A binder for this site faces a mixed chemical problem: covering a largely hydrophobic stretch of β-strands and loops while accommodating the polar and charged side chains at its edges. The target is a PD-(D/E)XK nuclease superfamily protein from an unclassified Rickettsia, possibly a single domain of it, and the binder is a nanobody. All structures and binding effects here are computed estimates, untested by experiment.

Target sequence: MLGLINTLASDYIIDSERETGSGRADIMLIPRAGKQDNAIIIEYKICKSPEELESVAREGLEQIAKKRYEAKIKEYSHVQKIIKISMAFCGKEVALEYQL

Starting nanobody: QVQLQESGGGLVQAGGSLRLSCAASGNTSNILFMGWYRQAPGKEREFVAGIIIVAPDYADSVKGRFTISRDNAKNTVYLQMNSLKPEDTAVYYCAAVEFFGRGLYWGQGTQVTVSS

This is the structural model for those sequences.
Amino acid sequence: MLGLINTLASDYIIDSERETGSGRADIMLIPRAGKQDNAIIIEYKICKSPEELESVAREGLEQIAKKRYEAKIKEYSHVQKIIKISMAFCGKEVALEYQL
Amino acid sequence: QVQLQESGGGLVQAGGSLRLSCAASGNTSNILFMGWYRQAPGKEREFVAGIIIVAPDYADSVKGRFTISRDNAKNTVYLQMNSLKPEDTAVYYCAAVEFFGRGLYWGQGTQVTVSS
Repeated sequence: MLGLINTLASDYIIDSERETGSGRADIMLIPRAGKQDNAIIIEYKICKSPEELESVAREGLEQIAKKRYEAKIKEYSHVQKIIKISMAFCGKEVALEYQL
Repeated sequence: QVQLQESGGGLVQAGGSLRLSCAASGNTSNILFMGWYRQAPGKEREFVAGIIIVAPDYADSVKGRFTISRDNAKNTVYLQMNSLKPEDTAVYYCAAVEFFGRGLYWGQGTQVTVSS
């Protein structure tokens, strides 16, 4: 299921956007028909404080749920499922939140 | 467990190039992210470049000069560093993040020194 290091970039249309100065970035991986069935939306942010990690990761999932990303993905009729991943980084630490 | 081994660091003149490698071993099937951070003396460790699933991302300070790539067959990511500047001098650390809370892994670091 999760052999992600073996996933080919050619299987996806990659749409990414970075907010200048915020340390936040959005990545949409829209699968090409016949290659993969699931879209993946990733948001990640760099935090200044480890205490913020879990709350920032949770906020990122809420931002992914905003209709703009999902509305764009729904234009692709072959997509069966949207996997949502939020990552928060602080120094040497990371927090992850998922919606499968 | 995932183990990360960096290589490719060294001394290079300004304007030169180096290629860093990070080989992942152990149970690598759940890696979500592999990438590079760096730490100069007296400074905090900072993000340089990474691949999240299949998508590369770069710090603004290295865009256009550094390129990250992945060889899936070898579980290895590479950082091609071109047009190197003295301010790129740092210990470069490979980092990996696993899916589903398996953790954050760091290599031991490789020194990059850029002289004029």

Numbering is sequential along each chain, without an antibody scheme. Each variant carries substitutions in the nanobody and is compared with the template, the best design so far.

## Variant 1: Ala55Glu and Pro56Val

In CDR2, Ala55 rests against target Ile27, while Pro56 has no steady contact. The variant ranks higher and becomes the template. Glu55 lies along target Ala25, Ile27 and Tyr44, hydrogen-bonds to Ser16 and forms a salt bridge with Arg18. The Val56 backbone also hydrogen-bonds to that arginine. Glutamate plausibly suits a boundary between nonpolar and charged surface, and removing proline may free the backbone, but their contributions are not separated.

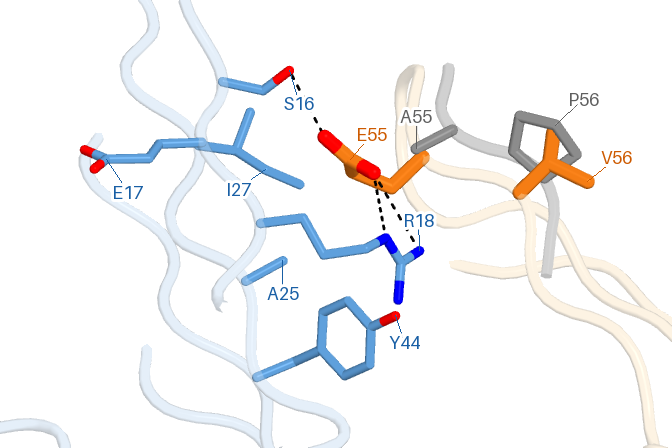
Ala55Glu and Pro56Val near target Ser16, Arg18 and Tyr44, with the old binder laid onto the new pose (old side chains gray, new orange, target blue). Only one of the repeated predictions is pictured each time, with dashes for its possible hydrogen bonds; only those that persist from model to model count as bonds in the text.

## Variant 2: Leu32Val and Phe99Asn

Leu32 in CDR1 contacts target Met87, and Phe99 in CDR3 contacts target Ile85 and Tyr98. The predicted effect is strongly negative. No reliable binding arrangement emerges, perhaps because shortening one side chain and making the other polar leaves this hydrophobic patch poorly covered.

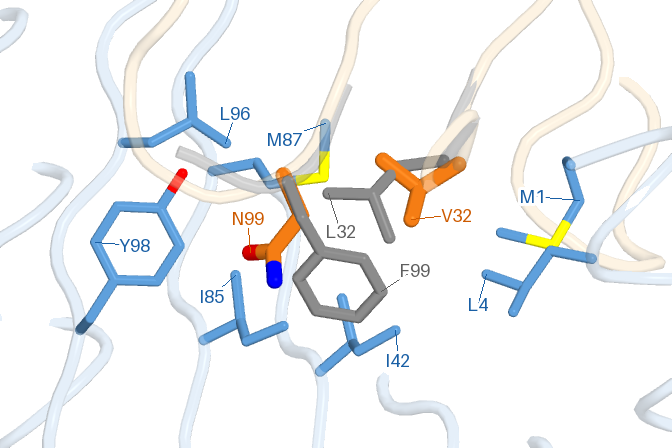
Leu32Val and Phe99Asn laid onto the template's pose, near target Ile85, Met87 and Tyr98.

## Variant 3: Ile53Leu

Ile53 in CDR2 sits against target Ile27 and Ile42. This variant ranks lower. Leucine keeps both partners and adds target Leu8, so the contacts do not explain the loss, though different branching may fit less comfortably.

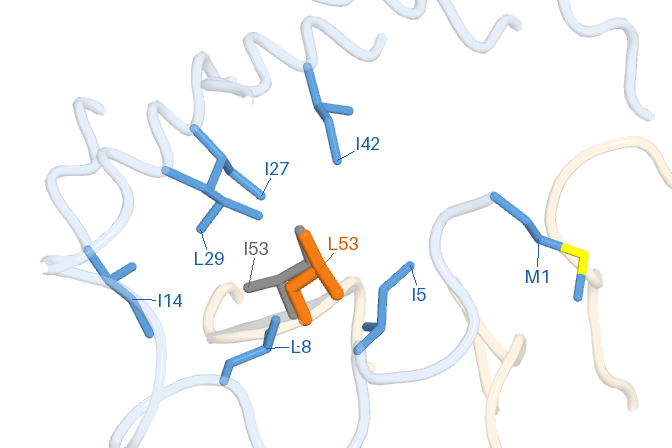
Ile53Leu among target Leu8, Ile27 and Ile42.

## Variant 4: Gly101Ala and Leu104Thr

In CDR3, Gly101 grazes target Leu96 and Tyr98, and Leu104 leans on target Lys92. The pair ranks far lower, and the model cannot place the binder with confidence. Threonine may cover the lysine's hydrocarbon stem poorly, or alanine may disturb the loop.

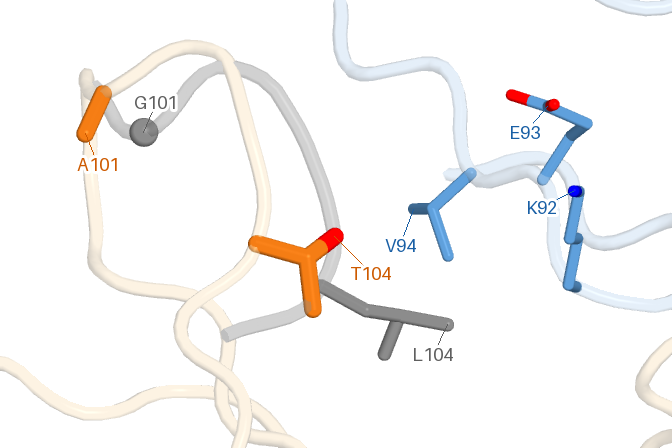
Gly101Ala and Leu104Thr, with target Lys92, Glu93 and Val94.

## Variant 5: Ile53Ser

Serine replaces the isoleucine that meets target Ile27 and Ile42. A large negative effect is predicted, with no dependable model of the complex. A small polar side chain probably cannot fill this nonpolar space.

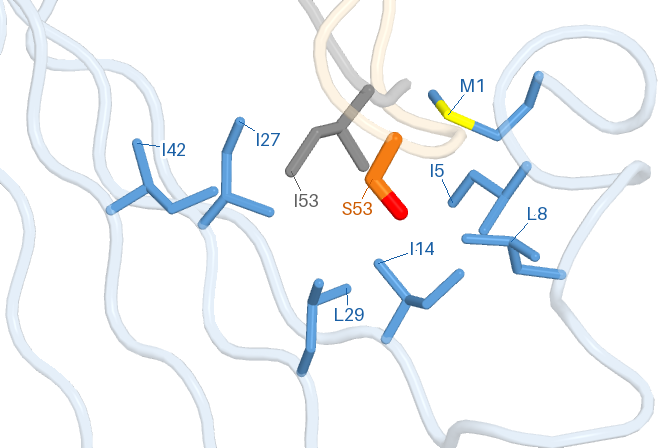
Ile53Ser near target Ile27, Leu29 and Ile42.

## Variant 6: Ile31Val and Gly101Ile

Ile31 in CDR1 only brushes target Leu4, and Gly101 is similarly marginal at target Leu96 and Tyr98. The ranking is essentially unchanged, so the template stays. Both new residues remain peripheral, although binder Phe100 loses its backbone hydrogen bond to target Tyr98. Glycine thus appears dispensable at 101, which hints that Leu104Thr was the costlier change in variant 4.

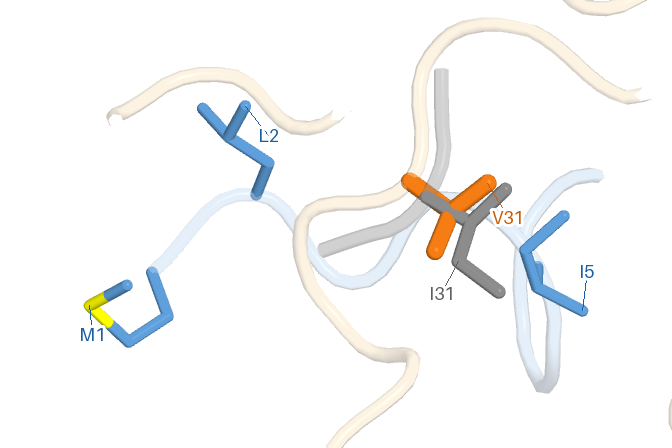
Ile31Val near target Met1, Leu2 and Ile5.

## Variant 7: Phe100Tyr

Phe100 in CDR3 touches target Tyr98 and Leu100, and its backbone hydrogen-bonds to the former. The predicted effect is neutral. Tyrosine preserves these interactions, and its hydroxyl seems to add nothing.

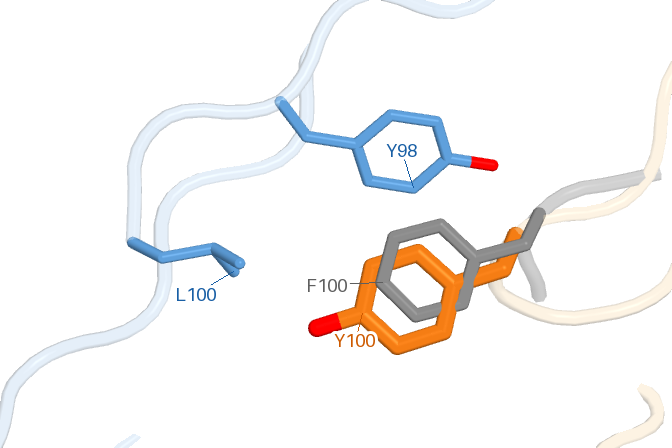
Phe100Tyr beside target Tyr98 and Leu100.

## Variant 8: Ile52Val and Arg102Lys

Ile52 in CDR2 contacts target Tyr44 and Phe89, whereas Arg102 in CDR3 has no lasting partner. The predicted effect is positive, and both substitutions enter the template. Val52 keeps the two aromatic neighbors and adds target Ile27 and Met87, while binder Asp57 gains a hydrogen bond to target Tyr44. The smaller valine may let CDR2 settle closer. Lys102 makes no steady contact, though an indirect contribution remains possible.

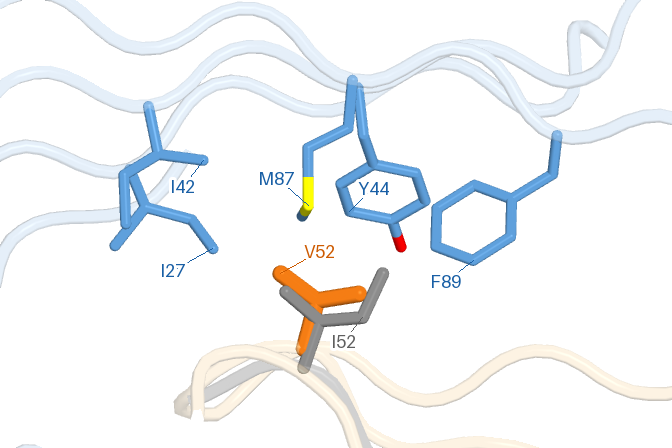
Ile52Val among target Ile27, Tyr44, Met87 and Phe89.

## Variant 9: Glu55His and Val97Lys

Glu55 holds its polar links to target Ser16 and Arg18, and Val97 in CDR3 lies against target Val94 and Leu96. This combination ranks much lower. His55 occupies the same area and hydrogen-bonds to the backbone of target Asp26, but both original links vanish. Lys97 keeps valine's neighbors, bringing charge to a hydrophobic surface. Either change could be responsible.

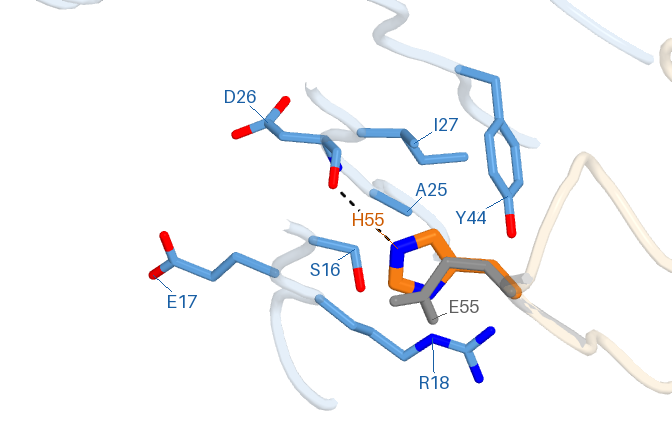
Glu55His near target Ser16, Arg18 and Asp26.

## Variant 10: Ser29Asp and Leu32Ser

Ser29 in CDR1 forms backbone-to-backbone hydrogen bonds with target Gly3 and Leu4, while Leu32 contacts target Ile85 and Met87. The predicted effect is large and negative. Both replacements make only glancing contact, the backbone bonds disappear, and binder Phe99 loses target Tyr98. As in variant 2, shrinking Leu32 may contribute, but again it does not change alone.

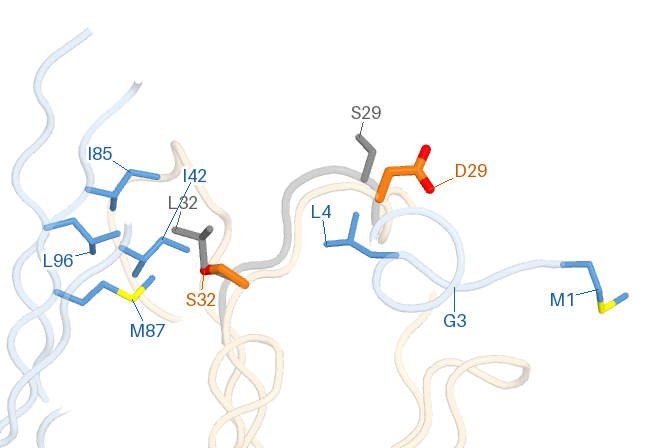
Ser29Asp and Leu32Ser near target Gly3, Leu4, Ile85 and Met87.

## Variant 11: Asp57Asn

Asp57 in CDR2 forms a salt bridge with target Arg18 and a hydrogen bond with target Tyr44. The variant ranks level with the template. Asparagine hydrogen-bonds to both, suggesting that charge is optional here, perhaps because binder Glu55 already pairs with the arginine.

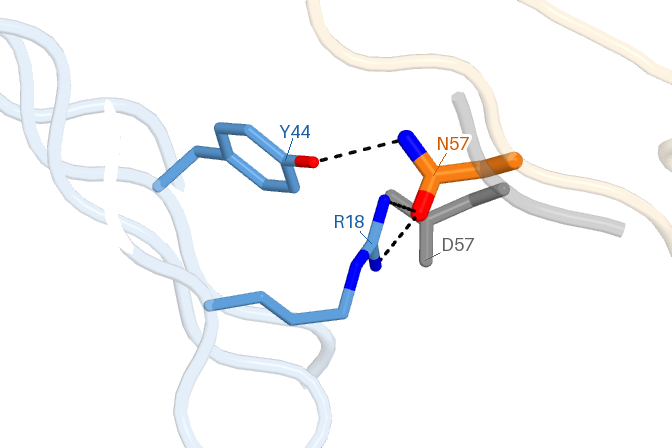
Asp57Asn with target Arg18 and Tyr44.

## Variant 12: Ile53Gly

This substitution removes a side chain that now touches target Leu8, Ile27 and Ile42. The design ranks far lower and yields no trustworthy binding geometry. Glycine probably leaves a cavity and may also loosen CDR2.

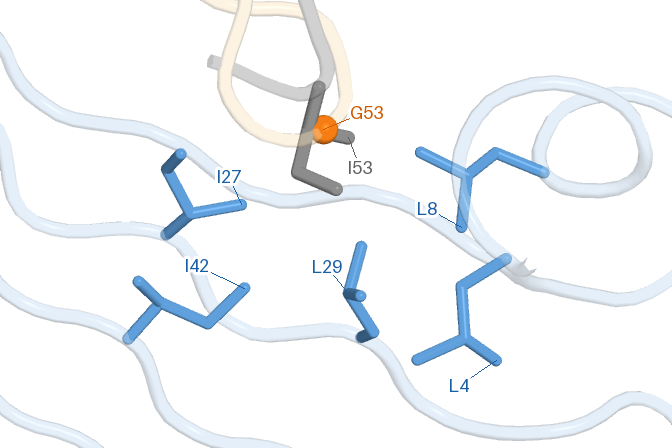
Ile53Gly near target Leu8, Ile27 and Ile42.

## Variant 13: Leu104Ile

Leu104 rests on target Lys92. With isoleucine, the predicted effect is negative. The lysine contact survives and target Val94 is added, so the contacts offer no clear explanation. Isoleucine, like the threonine tried earlier, branches next to the backbone, which may suit this position poorly.

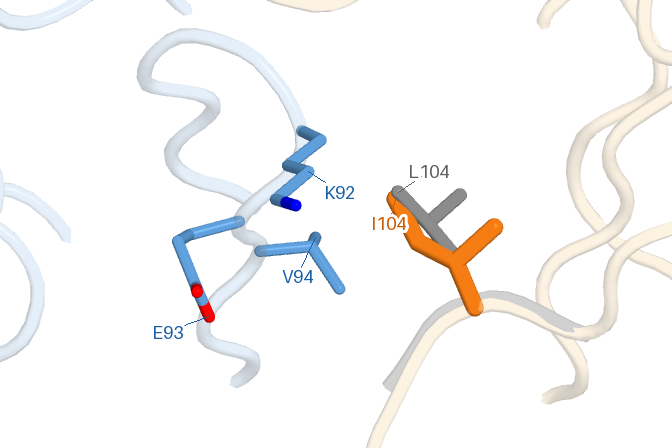
Leu104Ile beside target Lys92, Glu93 and Val94.

## Variant 14: Asp57Glu

Glutamate lengthens the acid that links target Arg18 and Tyr44. The ranking hardly moves. Both the salt bridge and the hydrogen bond persist, so this polar edge seems to tolerate extra length as well as loss of charge.

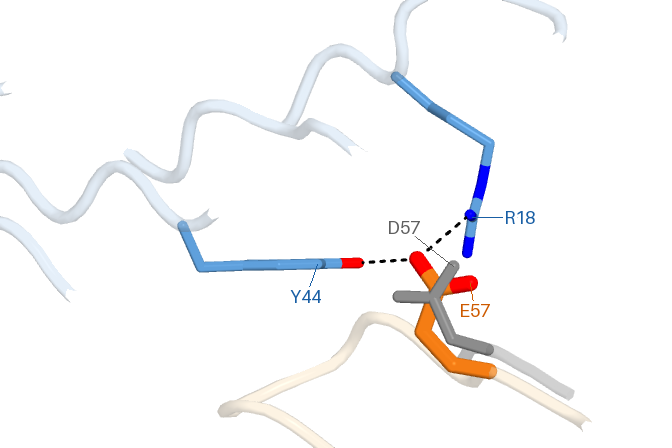
Asp57Glu with target Arg18 and Tyr44.

## Variant 15: Asn30Gly

Asn30 in CDR1 skims target Leu2, Gly3 and Leu4. The variant ranks higher and takes over as template. Gly30 only brushes target Leu2, while binder Val97 trades target Leu96 for Phe89. These contacts do not explain the gain, but glycine may allow an easier backbone conformation beside the target's N-terminus.

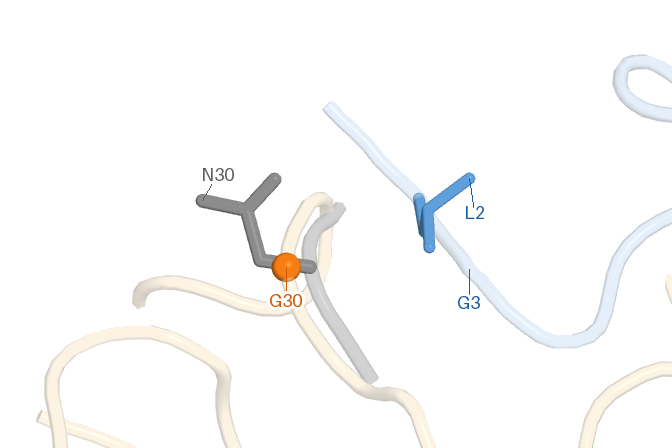
Asn30Gly near target Leu2 and Gly3.

## Variant 16: Ser29Thr

Ser29 now touches target Met1 and shares a backbone hydrogen bond with target Gly3. No appreciable effect is predicted. Threonine shifts to target Leu2 but keeps the bond, which may matter more than the side chain's exact neighbor.

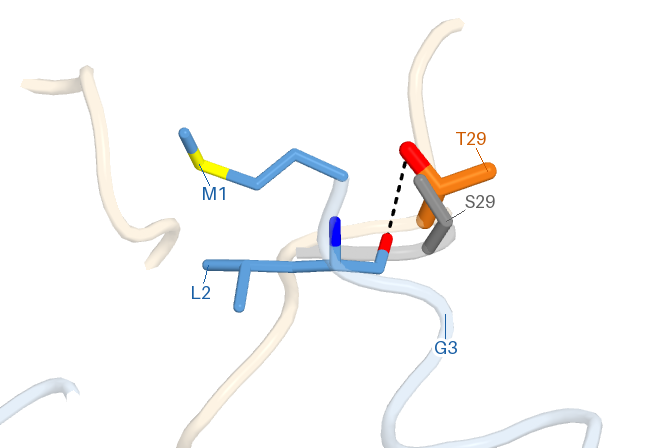
Ser29Thr beside target Met1, Leu2 and Gly3.

## Variant 17: Ile53Val and Phe100Glu

Ile53 contacts target Leu8, Ile27 and Ile42, while Phe100 has no steady partner in this template. The pair ranks lower. Val53 no longer reaches target Ile42, Glu100 finds no partner, and binder Ser29 loses its bond to target Gly3. Underfilling at 53 would agree with the serine and glycine results, although the glutamate may share responsibility.

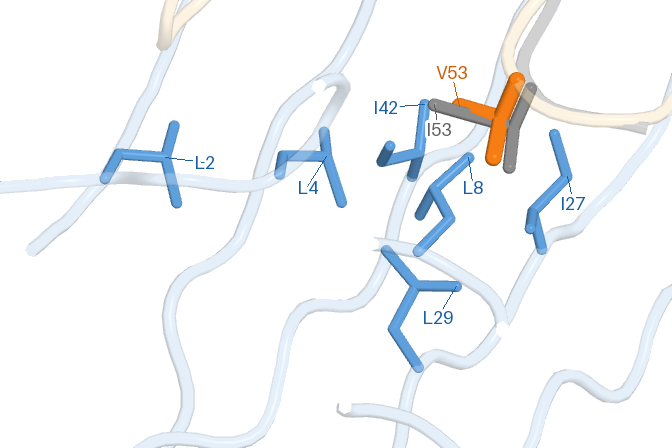
Ile53Val near target Leu8, Ile27 and Ile42.

## The resulting design

Variant 15 is the best overall, combining Asn30Gly, Ile52Val, Ala55Glu, Pro56Val and Arg102Lys. It ranks far higher than the starting nanobody, and its predicted interface is moderately confident.

Final sequence: QVQLQESGGGLVQAGGSLRLSCAASGNTSGILFMGWYRQAPGKEREFVAGIVIVEVDYADSVKGRFTISRDNAKNTVYLQMNSLKPEDTAVYYCAAVEFFGKGLYWGQGTQVTVSS

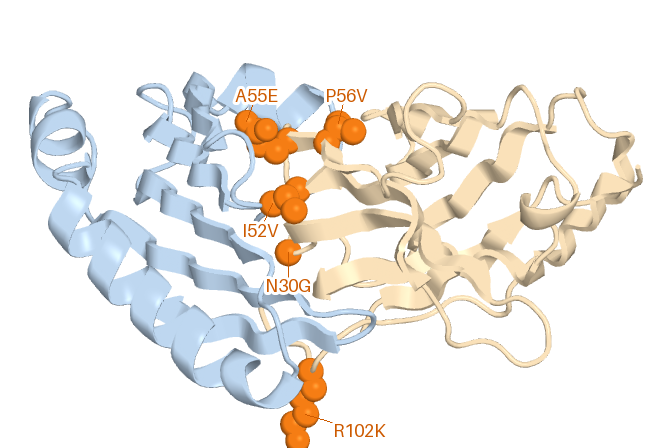
The final complex, with the target pale blue, the binder pale orange and side chains that differ from the start as orange spheres.

## What this target wants

The predictions favor a closely fitted hydrophobic center. The clearest preference is for isoleucine at binder position 53, against target Leu8, Ile27 and Ile42. Binder Leu104 is preferred beside target Lys92. Evidence from paired substitutions also supports compact valines at binder 52 and 97, and large nonpolar side chains at 32 and 99, covering target Ile85, Met87 and Tyr98.

At the polar edge, the models favor binder Glu55 with Val56, engaging target Ser16 and Arg18. Binder position 57 accepts aspartate, asparagine or glutamate, each bonding to target Arg18 and Tyr44. In CDR1, glycine is favored at 30, with serine or threonine at 29 keeping the backbone bond to target Gly3.

The predictions argue against shrinking the central side chains, placing polar or charged groups among them, or assuming that leucine and isoleucine are interchangeable, even when the swap adds a contact.